# Minibinder substitutions against a thiamine-binding protein domain

The target was a thiamine-binding protein domain-containing protein, possibly just one domain of it. The site spanned helix, strand and loop residues, including the N-terminus and several lysines.

Target sequence: MILAEITYIPIGEGTSASKYVNAALAEFKKMGIAFYPNSMGTVIEAKDLETIFEAVKRGEEAIIQKGIKRVETYLKIDHRIDAENSVQKKISELKY

Starting 64-residue minibinder: SPKKKRVAELAKEVRELIKEVKEKGYKDRAYTYTQMLKEALKEKPDEAIEYSEGIIRQLKTFLQ

Every structure here was modeled, and every binding effect is a prediction rather than a measurement. Each round began from the parent, the best design so far.

## Round 1: R29->H

Binder R29, in helix 2, lay against target M1 and formed a salt bridge with E84. For this binder, R29->H was predicted to help binding greatly, and it was kept.

Histidine contacted target M1, E45, E84 and S86 and hydrogen-bonded to E84 and the N85 backbone. The backbones of binder residues 27–29 also bonded to target E84, suggesting that the compact ring let this segment settle closer.

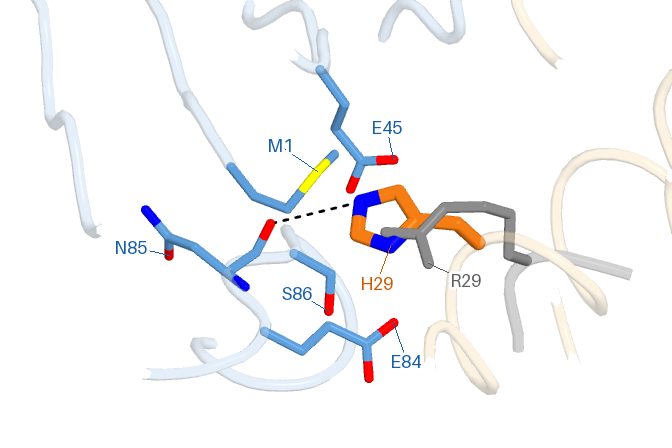
R29->H, with the old side chain gray, the new one orange, and target M1, E45, E84, N85 and S86 blue. Each close-up shows one of several predicted models, with close polar atoms joined by dashes; the discussion ignores those that don't recur across predictions.

## Round 2: T61->S

Binder T61, in helix 3, grazed target K47 and D48. The T61->S variant was predicted to bind about as well, so the parent stayed. Serine still brushed target K47, and the missing methyl group apparently mattered little.

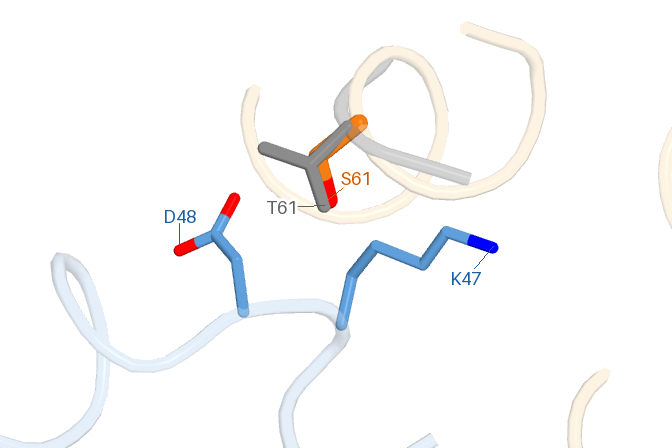
T61->S beside target K47 and D48.

## Round 3: Y26->T and D28->E

Binder loop residue Y26 rested on target M1, while helix 2's D28 contacted target E84, S86 and Q88. Swapping in Y26->T and D28->E was expected to leave a much weaker binder.

Both new residues hardly reached the target, and several hydrogen bonds to target E84 and S86 disappeared. Either substitution could have been responsible.

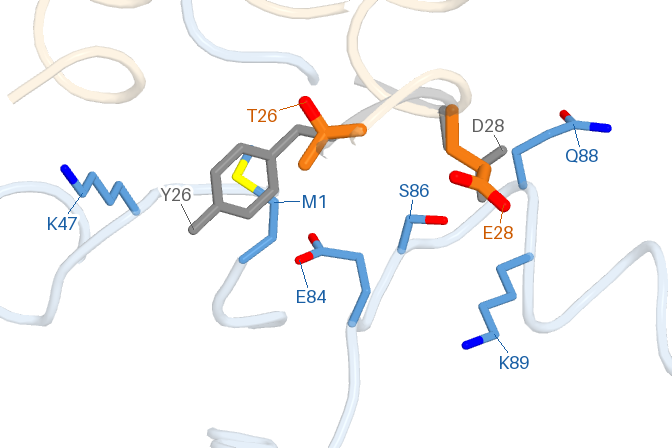
Y26->T and D28->E with target M1, E84, S86 and Q88.

## Round 4: Y51->H

Binder Y51, in helix 3, lay across target K29 and K30. Predicted binding after Y51->H was far worse than the parent's. Histidine reached only target K29, perhaps because its smaller, more polar ring covered the lysines' hydrocarbon stems poorly.

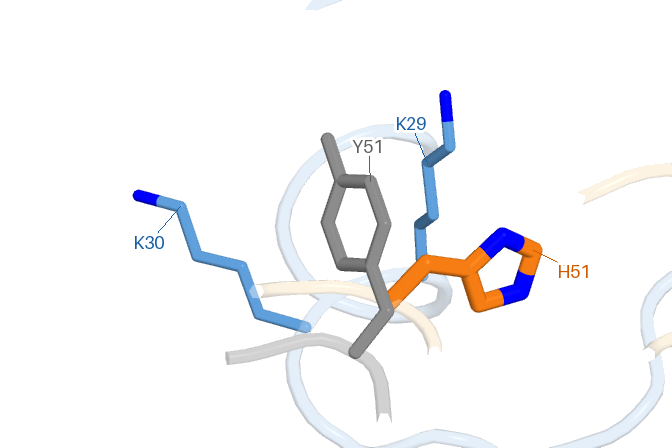
Y51->H beside target K29 and K30.

## Round 5: I55->L

Binder I55, in helix 3, skimmed target M31 and G32. Versus the parent, the I55->L variant was predicted to be much the weaker binder. It could not be placed reliably on the target, so no contacts explained the drop.

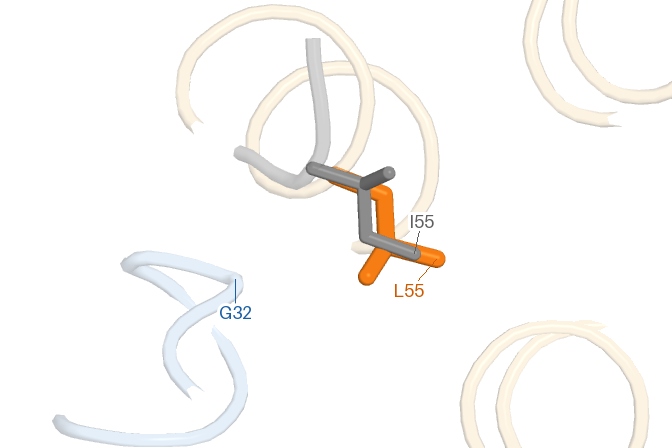
I55->L near target G32.

## Round 6: F62->Y

Binder F62, in helix 3, leaned on target M1. For this binder, F62->Y helped modeled binding and was carried forward.

Tyrosine retained target M1 and added A46 and K47. Its hydroxyl probably extended the ring's reach toward this more polar edge.

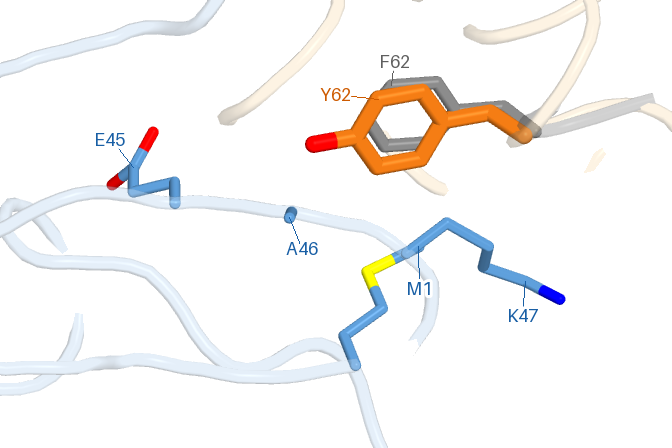
F62->Y among target M1, E45, A46 and K47.

## Round 7: K5->E

Binder K5, in helix 1, had no lasting contact with the target. The K5->E variant was computed to bind about as well and was not kept. Glutamate also stayed clear of the interface, which likely explained why the charge reversal was tolerated.

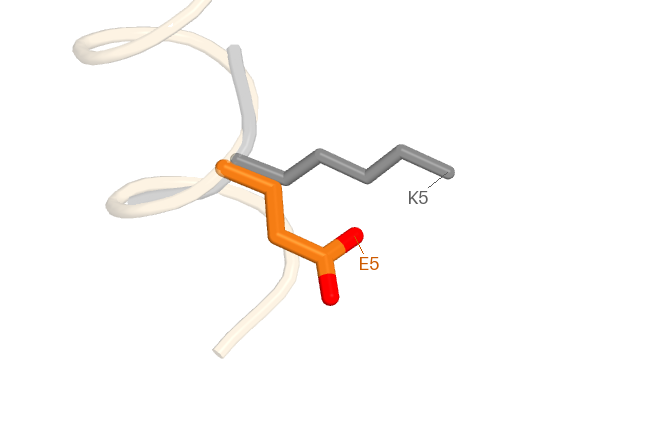
K5->E, with no target residue near enough to draw.

## Round 8: E43->K

Binder loop residue E43 formed a salt bridge with target K29. Swapping in E43->K left a far weaker binder in the prediction. The binder sat differently, with the lysine against target N38, plausibly because attraction to target K29 had become repulsion.

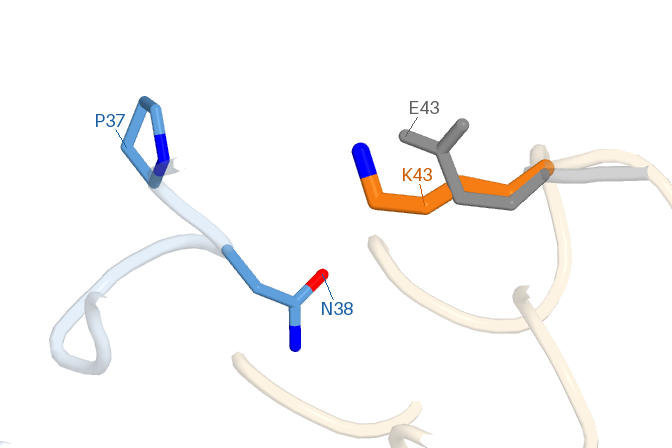
E43->K near target P37 and N38, with the old binder laid onto the new pose.

## Round 9: Y51->F and I55->L

Binder Y51 covered target K29 and K30, and binder I55 lightly touched target M31 and G32. Computed binding after Y51->F and I55->L was worse than the parent's.

Phenylalanine kept both lysine contacts and leucine met target G32, but binder Y62 lost target A46. Round 5 made leucine the likelier cause, although phenylalanine was never tried alone.

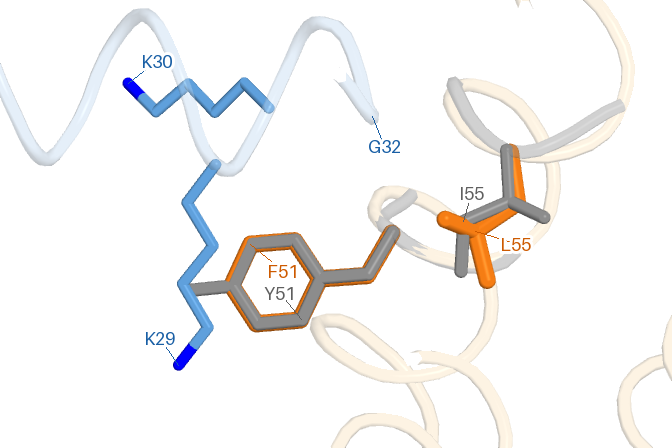
Y51->F and I55->L with target K29, K30 and G32.

## Round 10: E43->L

Binder E43 paired with the positive charge of target K29. Versus the parent, the E43->L variant was expected to be the weaker binder. Leucine scarcely reached that lysine, and losing the salt bridge was the probable cost.

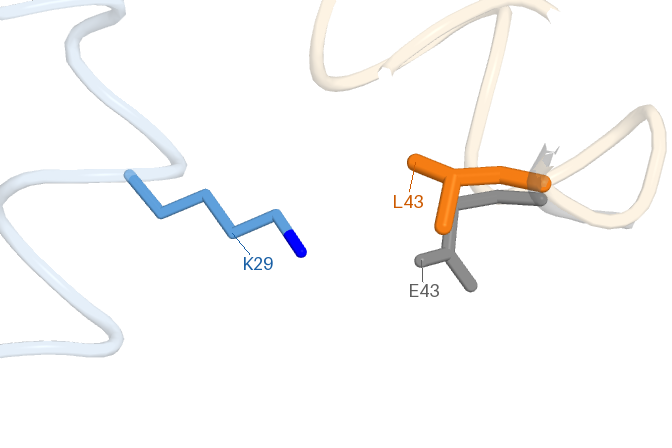
E43->L beside target K29.

## Round 11: E50->D

Binder E50, in helix 3, rested against target K30. For this binder, E50->D was predicted to hinder binding. Aspartate kept the charge but only grazed the lysine, suggesting that glutamate's extra methylene supplied useful reach.

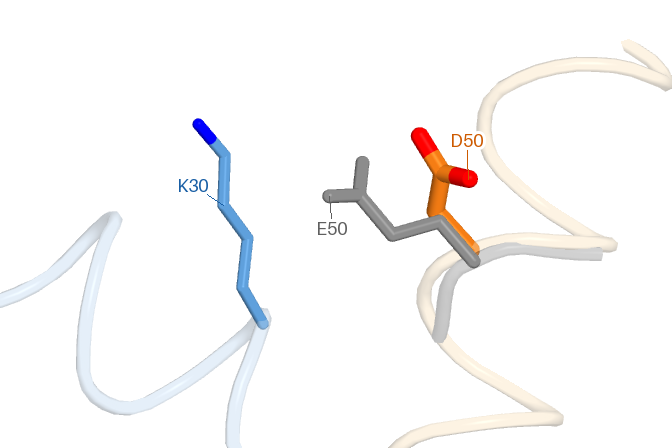
E50->D beside target K30.

## Round 12: H29->F and E43->D

Binder H29 touched target M1 and S86 and hydrogen-bonded to E84, while binder E43 bridged to target K29. The variant with H29->F and E43->D bound far worse in the model.

Aspartate preserved the salt bridge, whereas phenylalanine kept the packing but lost the hydrogen bonds. That pointed toward H29->F, though neither substitution was isolated.

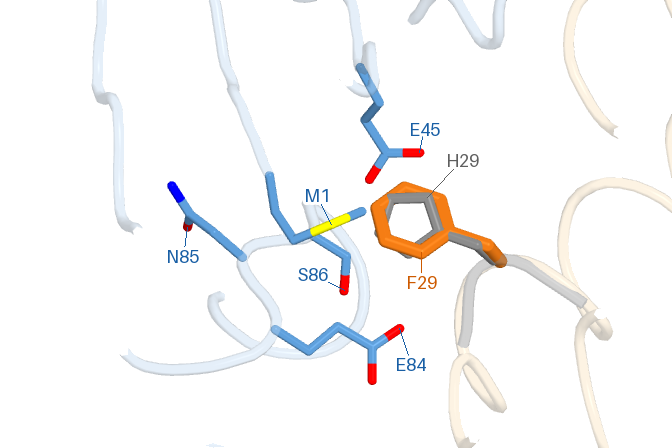
H29->F with target M1, E84 and S86.

## Round 13: H29->T

Binder H29 set its ring against target M1, E84 and S86. Swapping in H29->T was predicted to give a much weaker binder. Threonine still hydrogen-bonded to target E84 but lost the packing, so polar bonds alone seemed insufficient here.

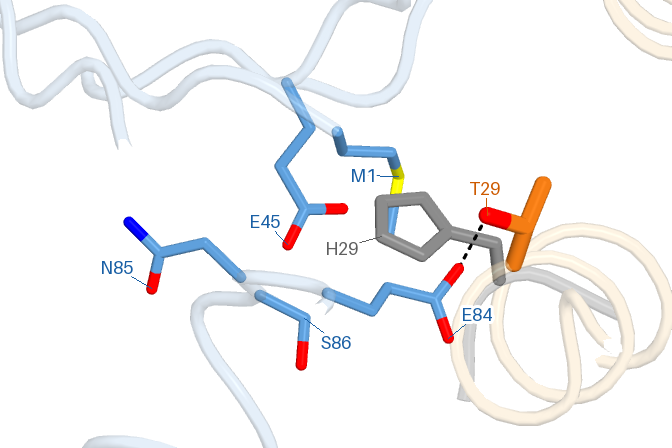
H29->T near target M1, E84 and S86.

## Round 14: H29->N and E43->R

Binder H29 engaged the target's E84 loop, and binder E43 paired with target K29. Modeled binding after H29->N and E43->R was far worse than the parent's.

No dependable binding arrangement emerged. Removing the ring and reversing the charge might each have contributed.

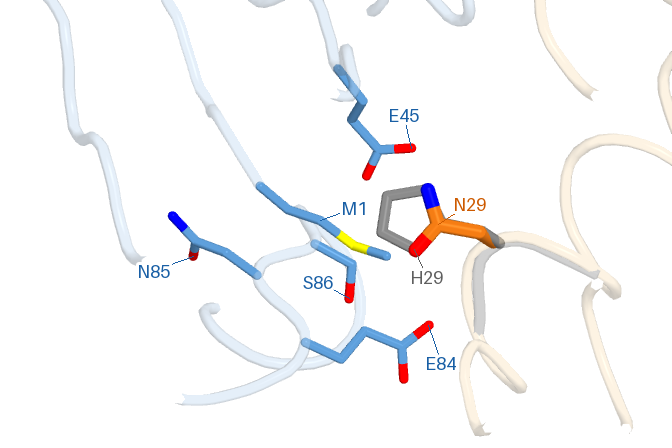
H29->N near target M1, E84 and S86, with the variant laid onto the parent's pose.

## Round 15: A40->V and T61->S

Binder A40, in helix 2, made no consistent target contact, and binder T61 brushed target K47, D48 and T51. Versus the parent, the variant with A40->V and T61->S was predicted to be the stronger binder, and both substitutions were kept.

Serine settled against target K47, and binder Y62 gained a hydrogen bond to the target's A46 backbone. Valine stayed off the interface. Since T61->S alone had been neutral in an earlier parent, the gain may have depended on valine adjusting the binder's internal packing, or on Y62 being present.

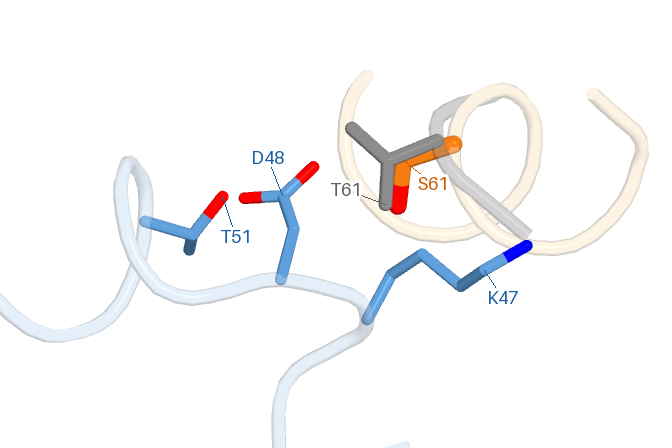
T61->S with target K47, D48 and T51.

## Round 16: D28->L

Binder D28 touched target Q88 and hydrogen-bonded to S86 and, through its own backbone, to E84. For this binder, D28->L was predicted to hinder binding severely.

The variant's placement was uncertain. Aspartate's short, polar side chain may have suited this spot despite the like charge of nearby target E84.

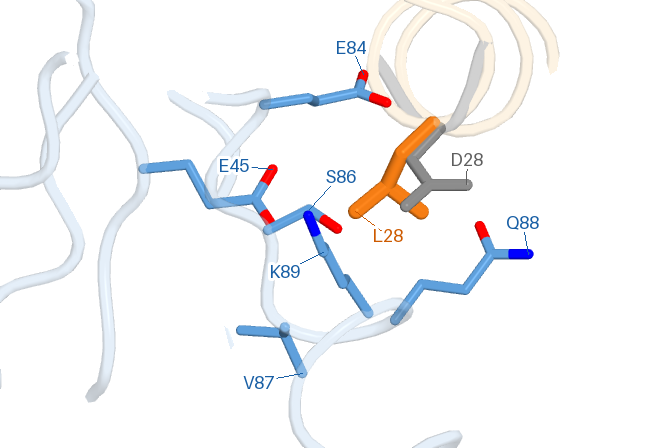
D28->L near target E84, S86 and Q88, with the variant laid onto the parent's pose.

## Round 17: Y33->N

Binder Y33, in helix 2, hydrogen-bonded to the backbone of target G32. The Y33->N variant was expected to bind far worse. Asparagine, presumably too short, made no stable target contact, and binder Y62 also lost its hold on target A46.

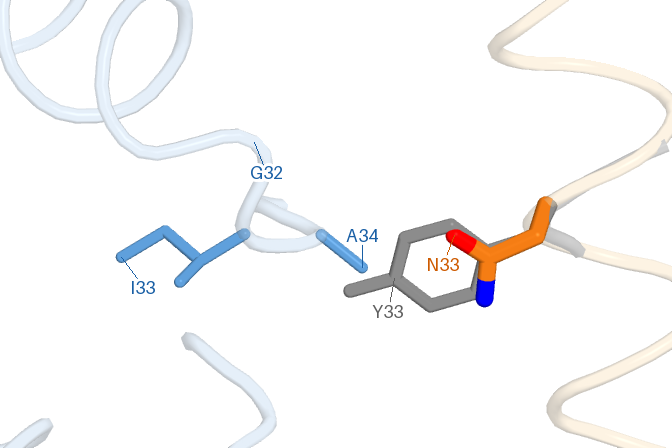
Y33->N near target G32, I33 and A34.

## Round 18: Y62->W

Binder Y62 contacted target M1, A46 and K47 and bonded to the A46 backbone. Swapping in Y62->W was computed to leave a much weaker binder.

Tryptophan touched the same residues without the hydrogen bond. As tyrosine had beaten phenylalanine before that bond appeared, fit probably mattered too.

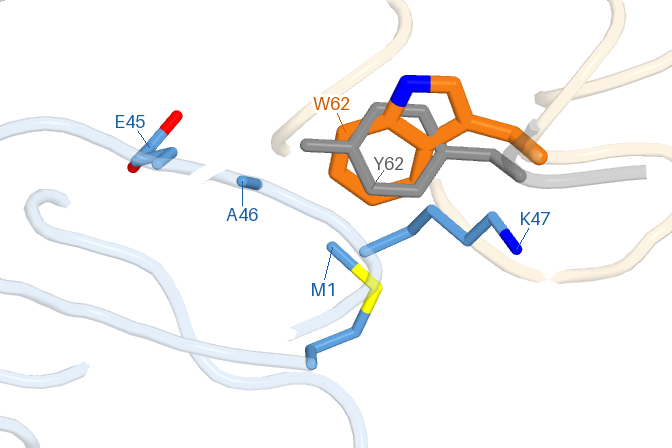
Y62->W among target M1, E45, A46 and K47.

## Round 19: Y26->F

Binder Y26 lay against target M1 and E84. Predicted binding after Y26->F was on par with that of the parent, which was retained. Phenylalanine kept both contacts, suggesting that the ring mattered more than the hydroxyl.

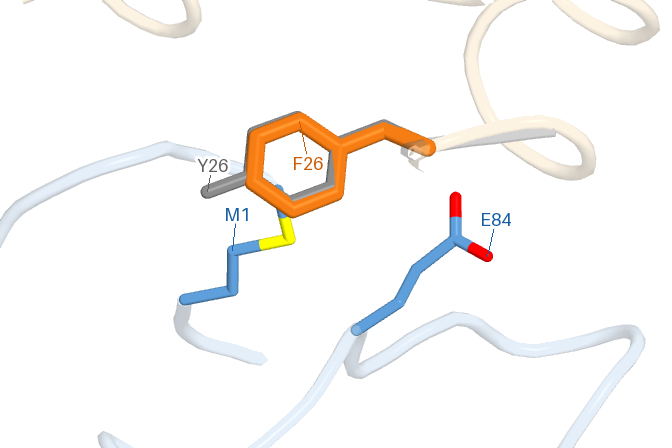
Y26->F beside target M1 and E84.

## The resulting design and the target's preferences

The best design carried R29->H, A40->V, T61->S and F62->Y. It was predicted to bind far better than the start, with a confidently modeled interface.

Final sequence: SPKKKRVAELAKEVRELIKEVKEKGYKDHAYTYTQMLKEVLKEKPDEAIEYSEGIIRQLKSYLQ

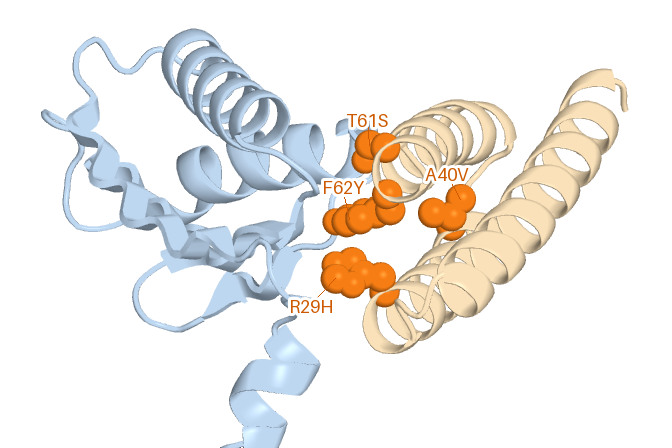
The final complex, with the target pale blue, the binder pale orange and the substituted side chains as orange spheres.

Around target M1 and E84–Q88, the predictions favored histidine at binder position 29, which both packed and hydrogen-bonded, supported by aspartate at 28 and tyrosine or phenylalanine at 26. Near target A46 and K47, they favored binder Y62 over phenylalanine or tryptophan, with S61 and the noncontacting V40 adopted as a pair.

Along target K29–G32, they favored glutamates at binder positions 43 and 50 facing the lysines, tyrosine at 51 covering them, and tyrosine at 33 reaching the backbone. Binder M36 and Q58 also made contact but were never varied. The predictions argued against a positive charge at binder position 43, leucine at 28, 43 or 55, and shorter side chains at 33, 50 or 51.